The target was a bacterial DUF721 domain-containing protein.

Target sequence: MRRSKTQKIEELVKIVLKEQGLDVKLKELELIKAWEVVIGKNVANATTNLYVKNRKLYVQLRSSIIRNELMLIKTGLIRALNKEVDEQVIDDIVVR

Starting nanobody, numbered sequentially along the chain: DVQLVESGGGLVQPGGSLRLSCAASGFTFDTYIMGWFRQAPGKEREFIGAINELLGRTYYADSEQGRFTISRDNSKNTLYLQMNSLRPEDTAVYYCAKHKGLLGPVYGVSDYDYWGQGTLVTVSS

Computed backbone of the complex, before any changes:
């Protein structure tokens, strides 16, 4: 059996991915905190659930009118949220 | 460090036209609702109009009756107000404003969180 540079690099990659996973979670929290700033307080008050999973922001709203407007502005909203935290955290918004 | 700087104000005769500009920086200009307000001497700030480009909607105060047009140039981060058929009662300081969000009501002063310093428009014979 031989231990190669590839095995040492794979171990280092696992450490970096773990650290990047922690950094990703912190940026997801920043993006969630940015929600009210970007969307506005009136819409934020209608938001009943908000979380990030697999680079998607899941948003649950109590108002069907606000839900429909949010769906119309999806692309602009994704851009504004990512810019607020200065990182490409999400690539989609799922409105429920 | 949101900044809004209005320009283009001045003295104009009744019936004349004027185009105001608002140079914007420090935020995602092309996604936020932008508005125009004015304040005549001794009066409260009055809504003129707003633009929500993401929804493709423009809003105007009923009192303006088609005399004013809001537009924007996103390549220059600039908001415009074209004012036609000006009257002495249009004399005021004109303010551009950034809305608190991408959605929401547009008519109230409290719906906007950043304001320019204003540009004076005087309509006088």
């Amino acid at each position: 059996m031989r231990r190669s540079k590839t095995q040492k690099i794979e171990e280092l990659v696992k450490i970096v991915l773990k650290e990047q996973g922690l950094d990703v979670k912190l940026k997801e929290l920043e993006l969630i905190k940015a929600w009210e700033v970007v969307i506005g307080k009136n819409v934020a008050n209608a938001t009943t659930n908000l979380y990030v999973k697999n680079r998607k922001l899941y948003v649950q709203l109590r108002s069907s009118i606000i839900r429909n407007e949010l769906m119309l502005i999806k692309t602009g909203l994704i851009r504004a949220l990512n810019k607020e935290v200065d990182e490409q955290v999400i690539d989609d918004i799922v409105v429920r | 460090d949101v900044q809004l700087v209005e320009s283009g104000g001045g003295l104009v005769q009744p019936g004349g036209s004027l185009r105001l500009s608002c140079a914007a920086s420090g935020f995602t200009f092309d996604t936020y609702i932008m508005g125009w307000f004015r304040q005549a001497p001794g009066k409260e700030r009055e809504f003129i109009g707003a633009i929500n480009e993401l929804l493709g909607r423009t809003y105007y105060a009923d009192s303006e009756q088609g005399r004013f047009t809001i537009s924007r140039d996103n390549s220059k981060n600039t908001l415009y107000l074209q004012m036609n058929s000006l009257r002495p009662e249009d004399t005021a300081v004109y303010y551009c404003a950034k809305h608190k969000g991408l959605l929401g009501p547009v008519y109230g002063v409290s719906d906007y969180d950043y304001w320019g310093q204003g540009t004076l428009v005087t309509v006088s014979s």

All the structures and binding effects described here were computed, and confirming them would take experiments.

The first design changed the binder's threonine 31 to valine in CDR1, where the threonine had rested against the target's Gly76. It came out ahead of the starting nanobody in the prediction and became the working design. Val31 touched the same glycine. Valine has nearly the shape of threonine, with a methyl in place of the hydroxyl, so it probably made a better nonpolar cover for the helix surface that a glycine leaves exposed.

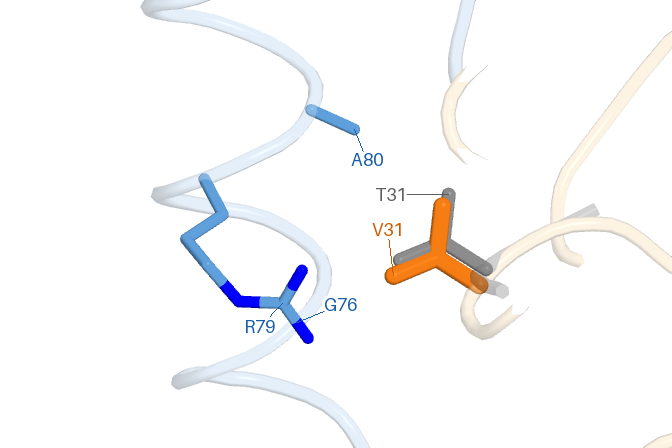
Threonine 31 to valine, with the old side chain in gray, the new one in orange, and the target's Gly76, Arg79 and Ala80 in blue. In every panel, a dashed line is a polar contact in that particular model; the discussion ignores those that don't recur across predictions.

In CDR3, leucine 102 was changed to isoleucine. The leucine had formed a backbone-to-backbone hydrogen bond with the target's Val38 and nestled among Val38, Ile73, Leu77 and Ala80. Predicted binding was weaker, and leucine stayed. Ile102 kept the hydrogen bond and its contacts with Val38 and Leu77, but no longer reached Ile73 or Ala80. Moving the branch closer to the backbone apparently left this hydrophobic site less well filled.

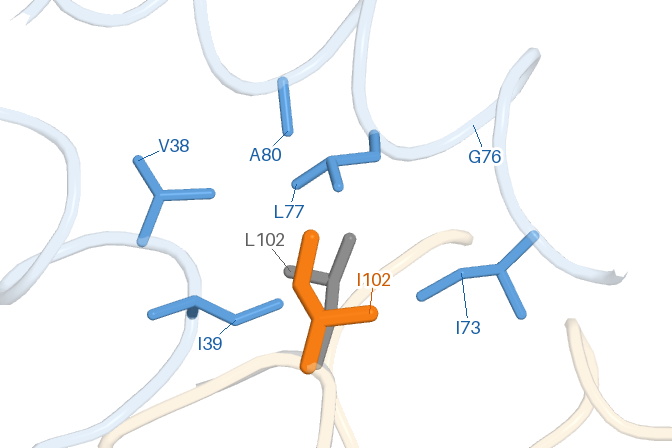
Leucine 102 to isoleucine, among the target's Val38, Ile73, Leu77 and Ala80.

Back in CDR1, a design changed valine 31 to tyrosine, replacing the side chain that covered the target's Gly76. It scored far below the working design. The variant could not be placed reliably on the target, so its contacts were unknown. Since threonine and valine had both fitted here, a reasonable inference was that the close approach to the helix left too little room for an aromatic ring.

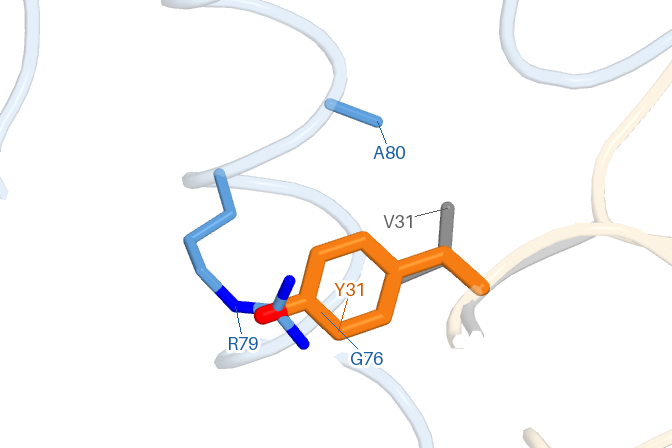
Valine 31 to tyrosine, laid onto the earlier design's pose beside the target's Gly76, Arg79 and Ala80.

The binder's Leu55, in CDR2, lay against the target's Glu69, Leu72 and Ile73. Changing leucine 55 to lysine was predicted to weaken binding greatly, and no dependable bound structure emerged. Although a lysine might have paired with Glu69, the likely cost of putting a charge beside Leu72 and Ile73, and of losing leucine's branched tip, seemed to outweigh any attraction.

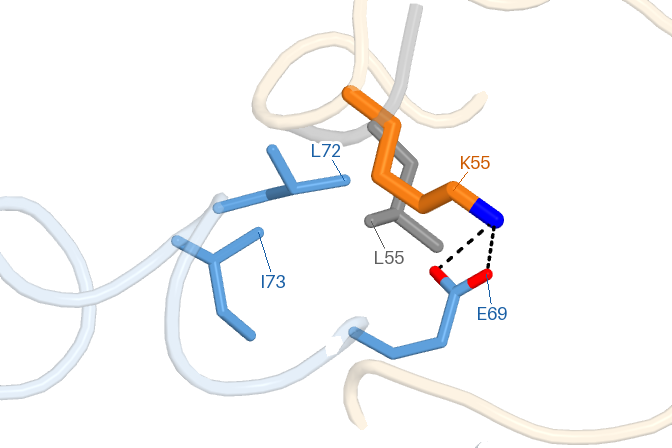
Leucine 55 to lysine, next to the target's Glu69, Leu72 and Ile73.

Another design changed leucine 55 to phenylalanine, at the same contact with the target's Glu69, Leu72 and Ile73. Predicted affinity was much lower than for the working design, and the binder's position was uncertain. Phenylalanine is hydrophobic too, which suggested that nonpolar character alone was not enough. Its broad, rigid ring may have been a poor match for the space leucine occupied.

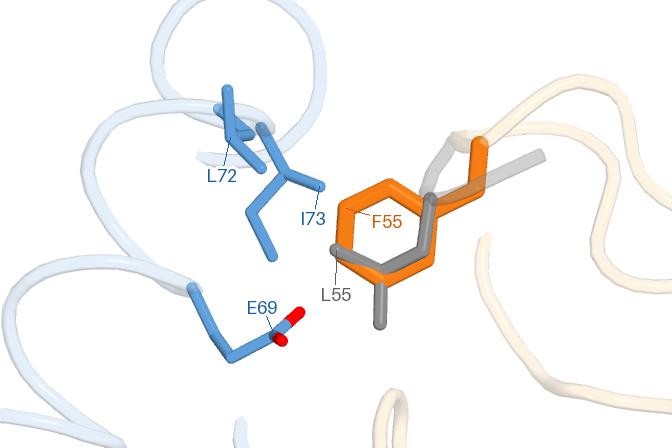
Leucine 55 to phenylalanine, with Glu69, Leu72 and Ile73 of the target.

The change of leucine 102 to tyrosine replaced the CDR3 side chain seated among the target's Val38, Ile73, Leu77 and Ala80. This design came out far behind in the prediction. With no trustworthy placement to inspect, the reason could only be inferred: tyrosine was probably too bulky for the site, and its hydroxyl would have found no partner among those nonpolar side chains.

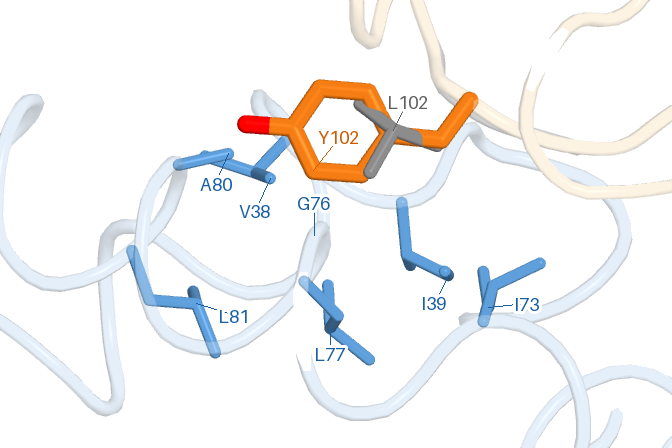
Leucine 102 to tyrosine, laid onto the earlier design's pose among target residues including Val38, Ile73, Leu77 and Ala80.

In CDR1, the binder's Asp30 formed a salt bridge with the target's Arg79. When aspartate 30 was changed to tyrosine, predicted binding was far weaker. The modelled complex was too uncertain to show what the tyrosine did. A neutral ring cannot supply the negative charge that complemented Arg79, so loss of that pairing was a likely cause, though the added bulk may also have mattered.

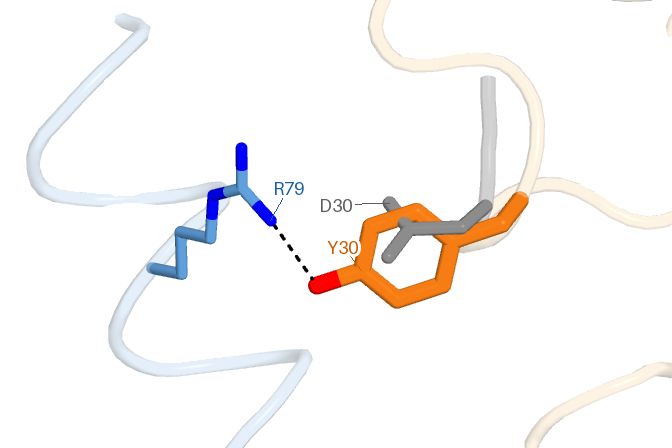
Aspartate 30 to tyrosine, beside the target's Arg79.

A second salt bridge joined the binder's Arg57, in CDR2, to the target's Glu69. The design changing arginine 57 to aspartate scored below the working design. Asp57 made no lasting contact with the target, and over in CDR3, Leu103 lost a backbone hydrogen bond to the target's Ile39. The short, negative side chain presumably could neither reach nor attract Glu69, and the distant loss hinted that the binder sat a little differently.

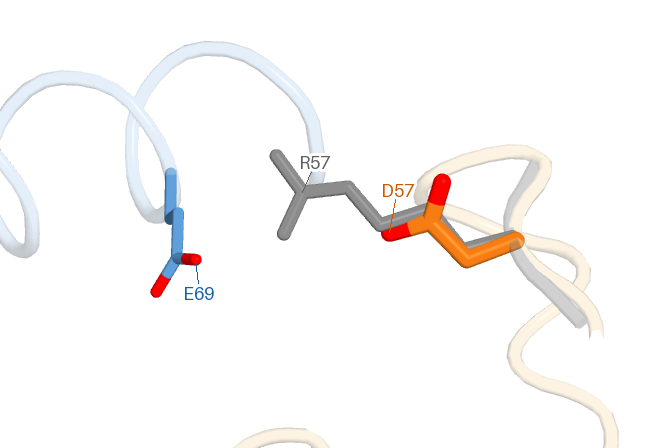
Arginine 57 to aspartate, shown with the target's Glu69.

Besides making that backbone bond, the binder's Leu103 touched the target's Ile39, Val43, Glu69 and Ile73. A change of leucine 103 to asparagine lowered predicted affinity sharply and left the bound arrangement in doubt. Asparagine is not much smaller than leucine, so polarity was the more plausible problem. Its amide would have had to give up water to enter a largely hydrophobic patch.

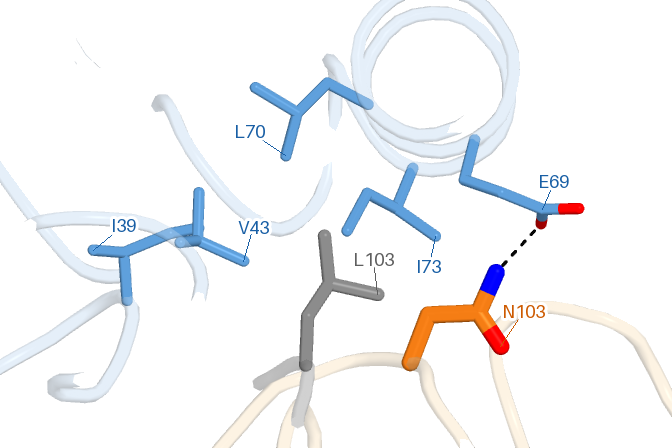
Leucine 103 to asparagine, among the target's Ile39, Val43, Glu69, Leu70 and Ile73.

In CDR2, leucine 55 was changed to isoleucine, again where the leucine met the target's Glu69, Leu72 and Ile73. The design came out behind in the prediction, though by less than the lysine and phenylalanine versions. Its contacts could not be assigned with confidence. Keeping leucine's size and hydrophobicity may have limited the damage, while the different branching still appeared to spoil the fit.

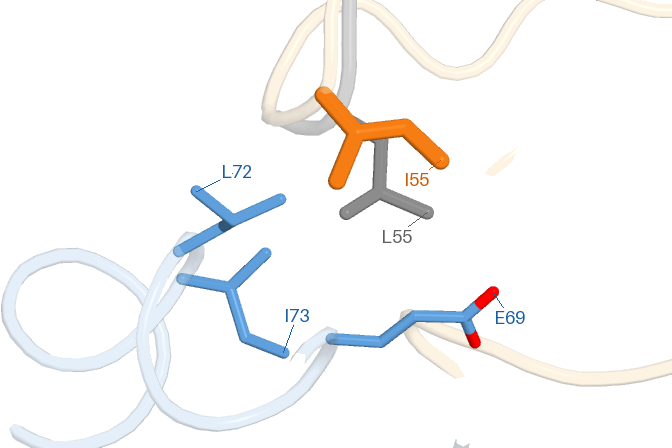
Leucine 55 to isoleucine, alongside the target's Glu69, Leu72 and Ile73.

The next design changed leucine 102 to histidine, at the site lined by the target's Val38, Ile73, Leu77 and Ala80. It scored well below the working design, a large drop, and no convincing docked position was found. Histidine is smaller than tyrosine but still flat and polar, and it probably could not reproduce leucine's close fit against these aliphatic side chains.

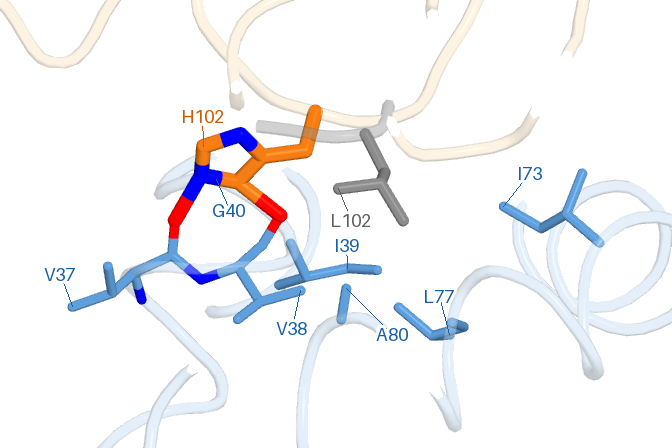
Leucine 102 to histidine, with target residues including Val38, Ile73, Leu77 and Ala80.

The binder's Thr28, in CDR1, only grazed the target's Arg79 and Lys83. Changing threonine 28 to leucine was predicted to strengthen binding greatly, and the working design now carried both Leu28 and Val31. The leucine settled against Arg79, Ala80 and Lys83. Arginine and lysine are charged at their tips but have long hydrocarbon stems, and together with the alanine these likely offered a nonpolar surface that threonine had been too short to use.

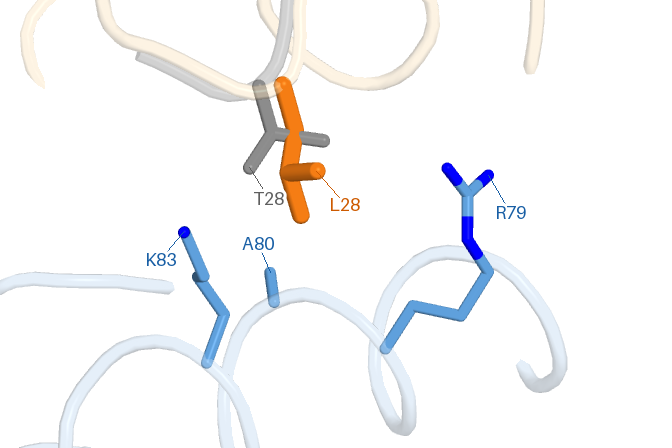
Threonine 28 to leucine, beside the target's Arg79, Ala80 and Lys83.

On this background, leucine 55 was changed to asparagine. The leucine had still been in contact with the target's Glu69, Leu72 and Ile73. Predicted binding was much weaker than for the new working design. Asn55 formed a hydrogen bond to Glu69 and stayed against Leu72, but lost Ile73. The new bond apparently did not repay the lost hydrophobic contact, in keeping with a site that favored both leucine's shape and its chemistry.

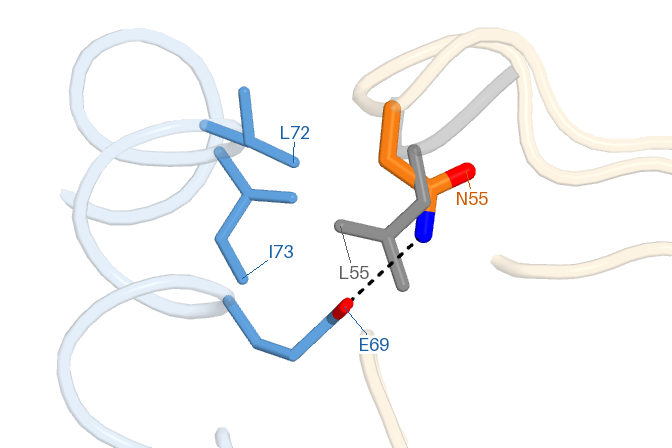
Leucine 55 to asparagine, near Glu69, Leu72 and Ile73 of the target.

A further design changed leucine 102 to arginine, where the leucine had continued to touch the target's Val38, Ile73, Leu77 and Ala80. The prediction put it far behind the working design and gave no reliable picture of the complex. Burying a long, charged side chain among these residues was probably costly. Of the replacements tried here, isoleucine, the most like leucine, had done the least harm.

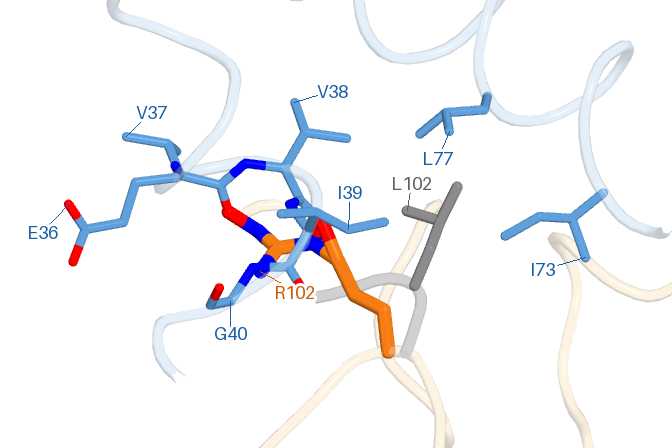
Leucine 102 to arginine, with the target's Glu36 through Gly40, Ile73 and Leu77.

The binder's Leu54, in CDR2, leaned on the target's Ile73 and Gly76. With leucine 54 changed to phenylalanine, predicted affinity was far lower. Phe54 touched the same residues, while the binder's Leu103 gained a contact with the target's Leu70 and lost its backbone hydrogen bond to Ile39. The local contacts did not explain so large a drop, but the bigger ring may have shifted the binder enough to disturb CDR3.

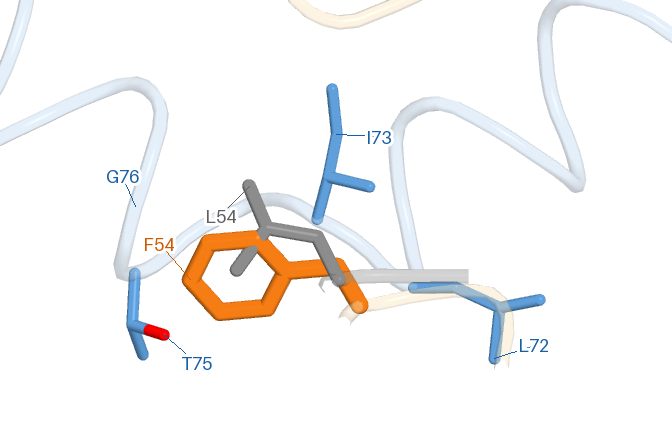
Leucine 54 to phenylalanine, next to the target's Leu72, Ile73, Thr75 and Gly76.

In CDR3, glycine 101 was changed to valine. The glycine had made only faint contact with the target's Val37, Val38, Ile39 and Gly40. This design scored above the working design and replaced it. Val101 lay against Val38, Ile39 and Gly40, although the binder's Leu103 lost contact with the target's Glu69, and its Pro105 with the target's Asn42. The added nonpolar contact seemed to outweigh those losses, and valine may also have made the loop less flexible.

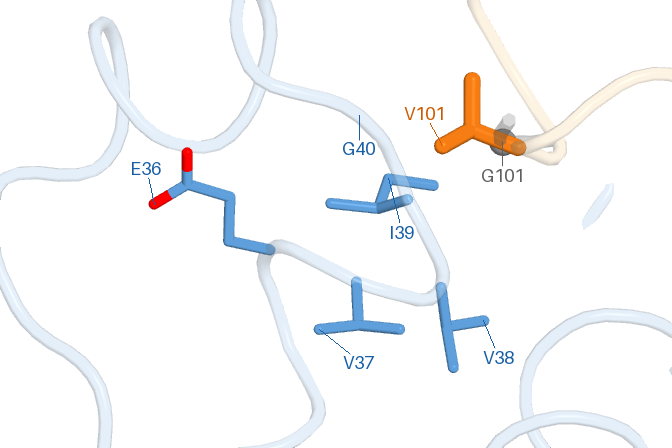
Glycine 101 to valine, beside the target's Glu36, Val37, Val38, Ile39 and Gly40.

The best design overall combined threonine 28 to leucine, threonine 31 to valine and glycine 101 to valine. Its predicted binding was far stronger than that of the starting nanobody, and its interface was modelled with confidence.

Final sequence: DVQLVESGGGLVQPGGSLRLSCAASGFLFDVYIMGWFRQAPGKEREFIGAINELLGRTYYADSEQGRFTISRDNSKNTLYLQMNSLRPEDTAVYYCAKHKVLLGPVYGVSDYDYWGQGTLVTVSS

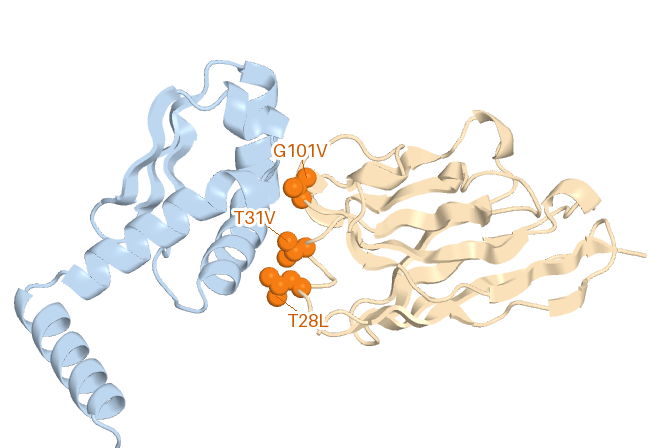
The whole final complex, with the target in pale blue, the binder in pale orange, and the side chains that differ from the start as orange spheres.

Taken together, the predictions favored a binder that covered the target's mostly helical surface with closely fitting aliphatic side chains. Leucines at binder positions 54, 55, 102 and 103 gathered around the target's Ile73, and each scored above every replacement tried. Leu102 and Leu103 also tied the CDR3 backbone to that of the target's Val38 and Ile39. Around this core, the predictions preferred complementary charges, with the binder's Asp30 facing Arg79 and its Arg57 facing Glu69.

The predicted gains came where a small or polar binder residue gave way to a modest hydrophobic one: leucine at 28 against the target's Arg79, Ala80 and Lys83, valine at 31 over Gly76, and valine at 101 along Val38 to Gly40. The changes to avoid, by the same predictions, were aromatic rings at binder positions 30, 31, 54, 55 and 102, polar or charged side chains at 55, 102 and 103, and a reversed charge at 57. At 55 and 102, the predicted preference for leucine was specific enough that even isoleucine came out behind.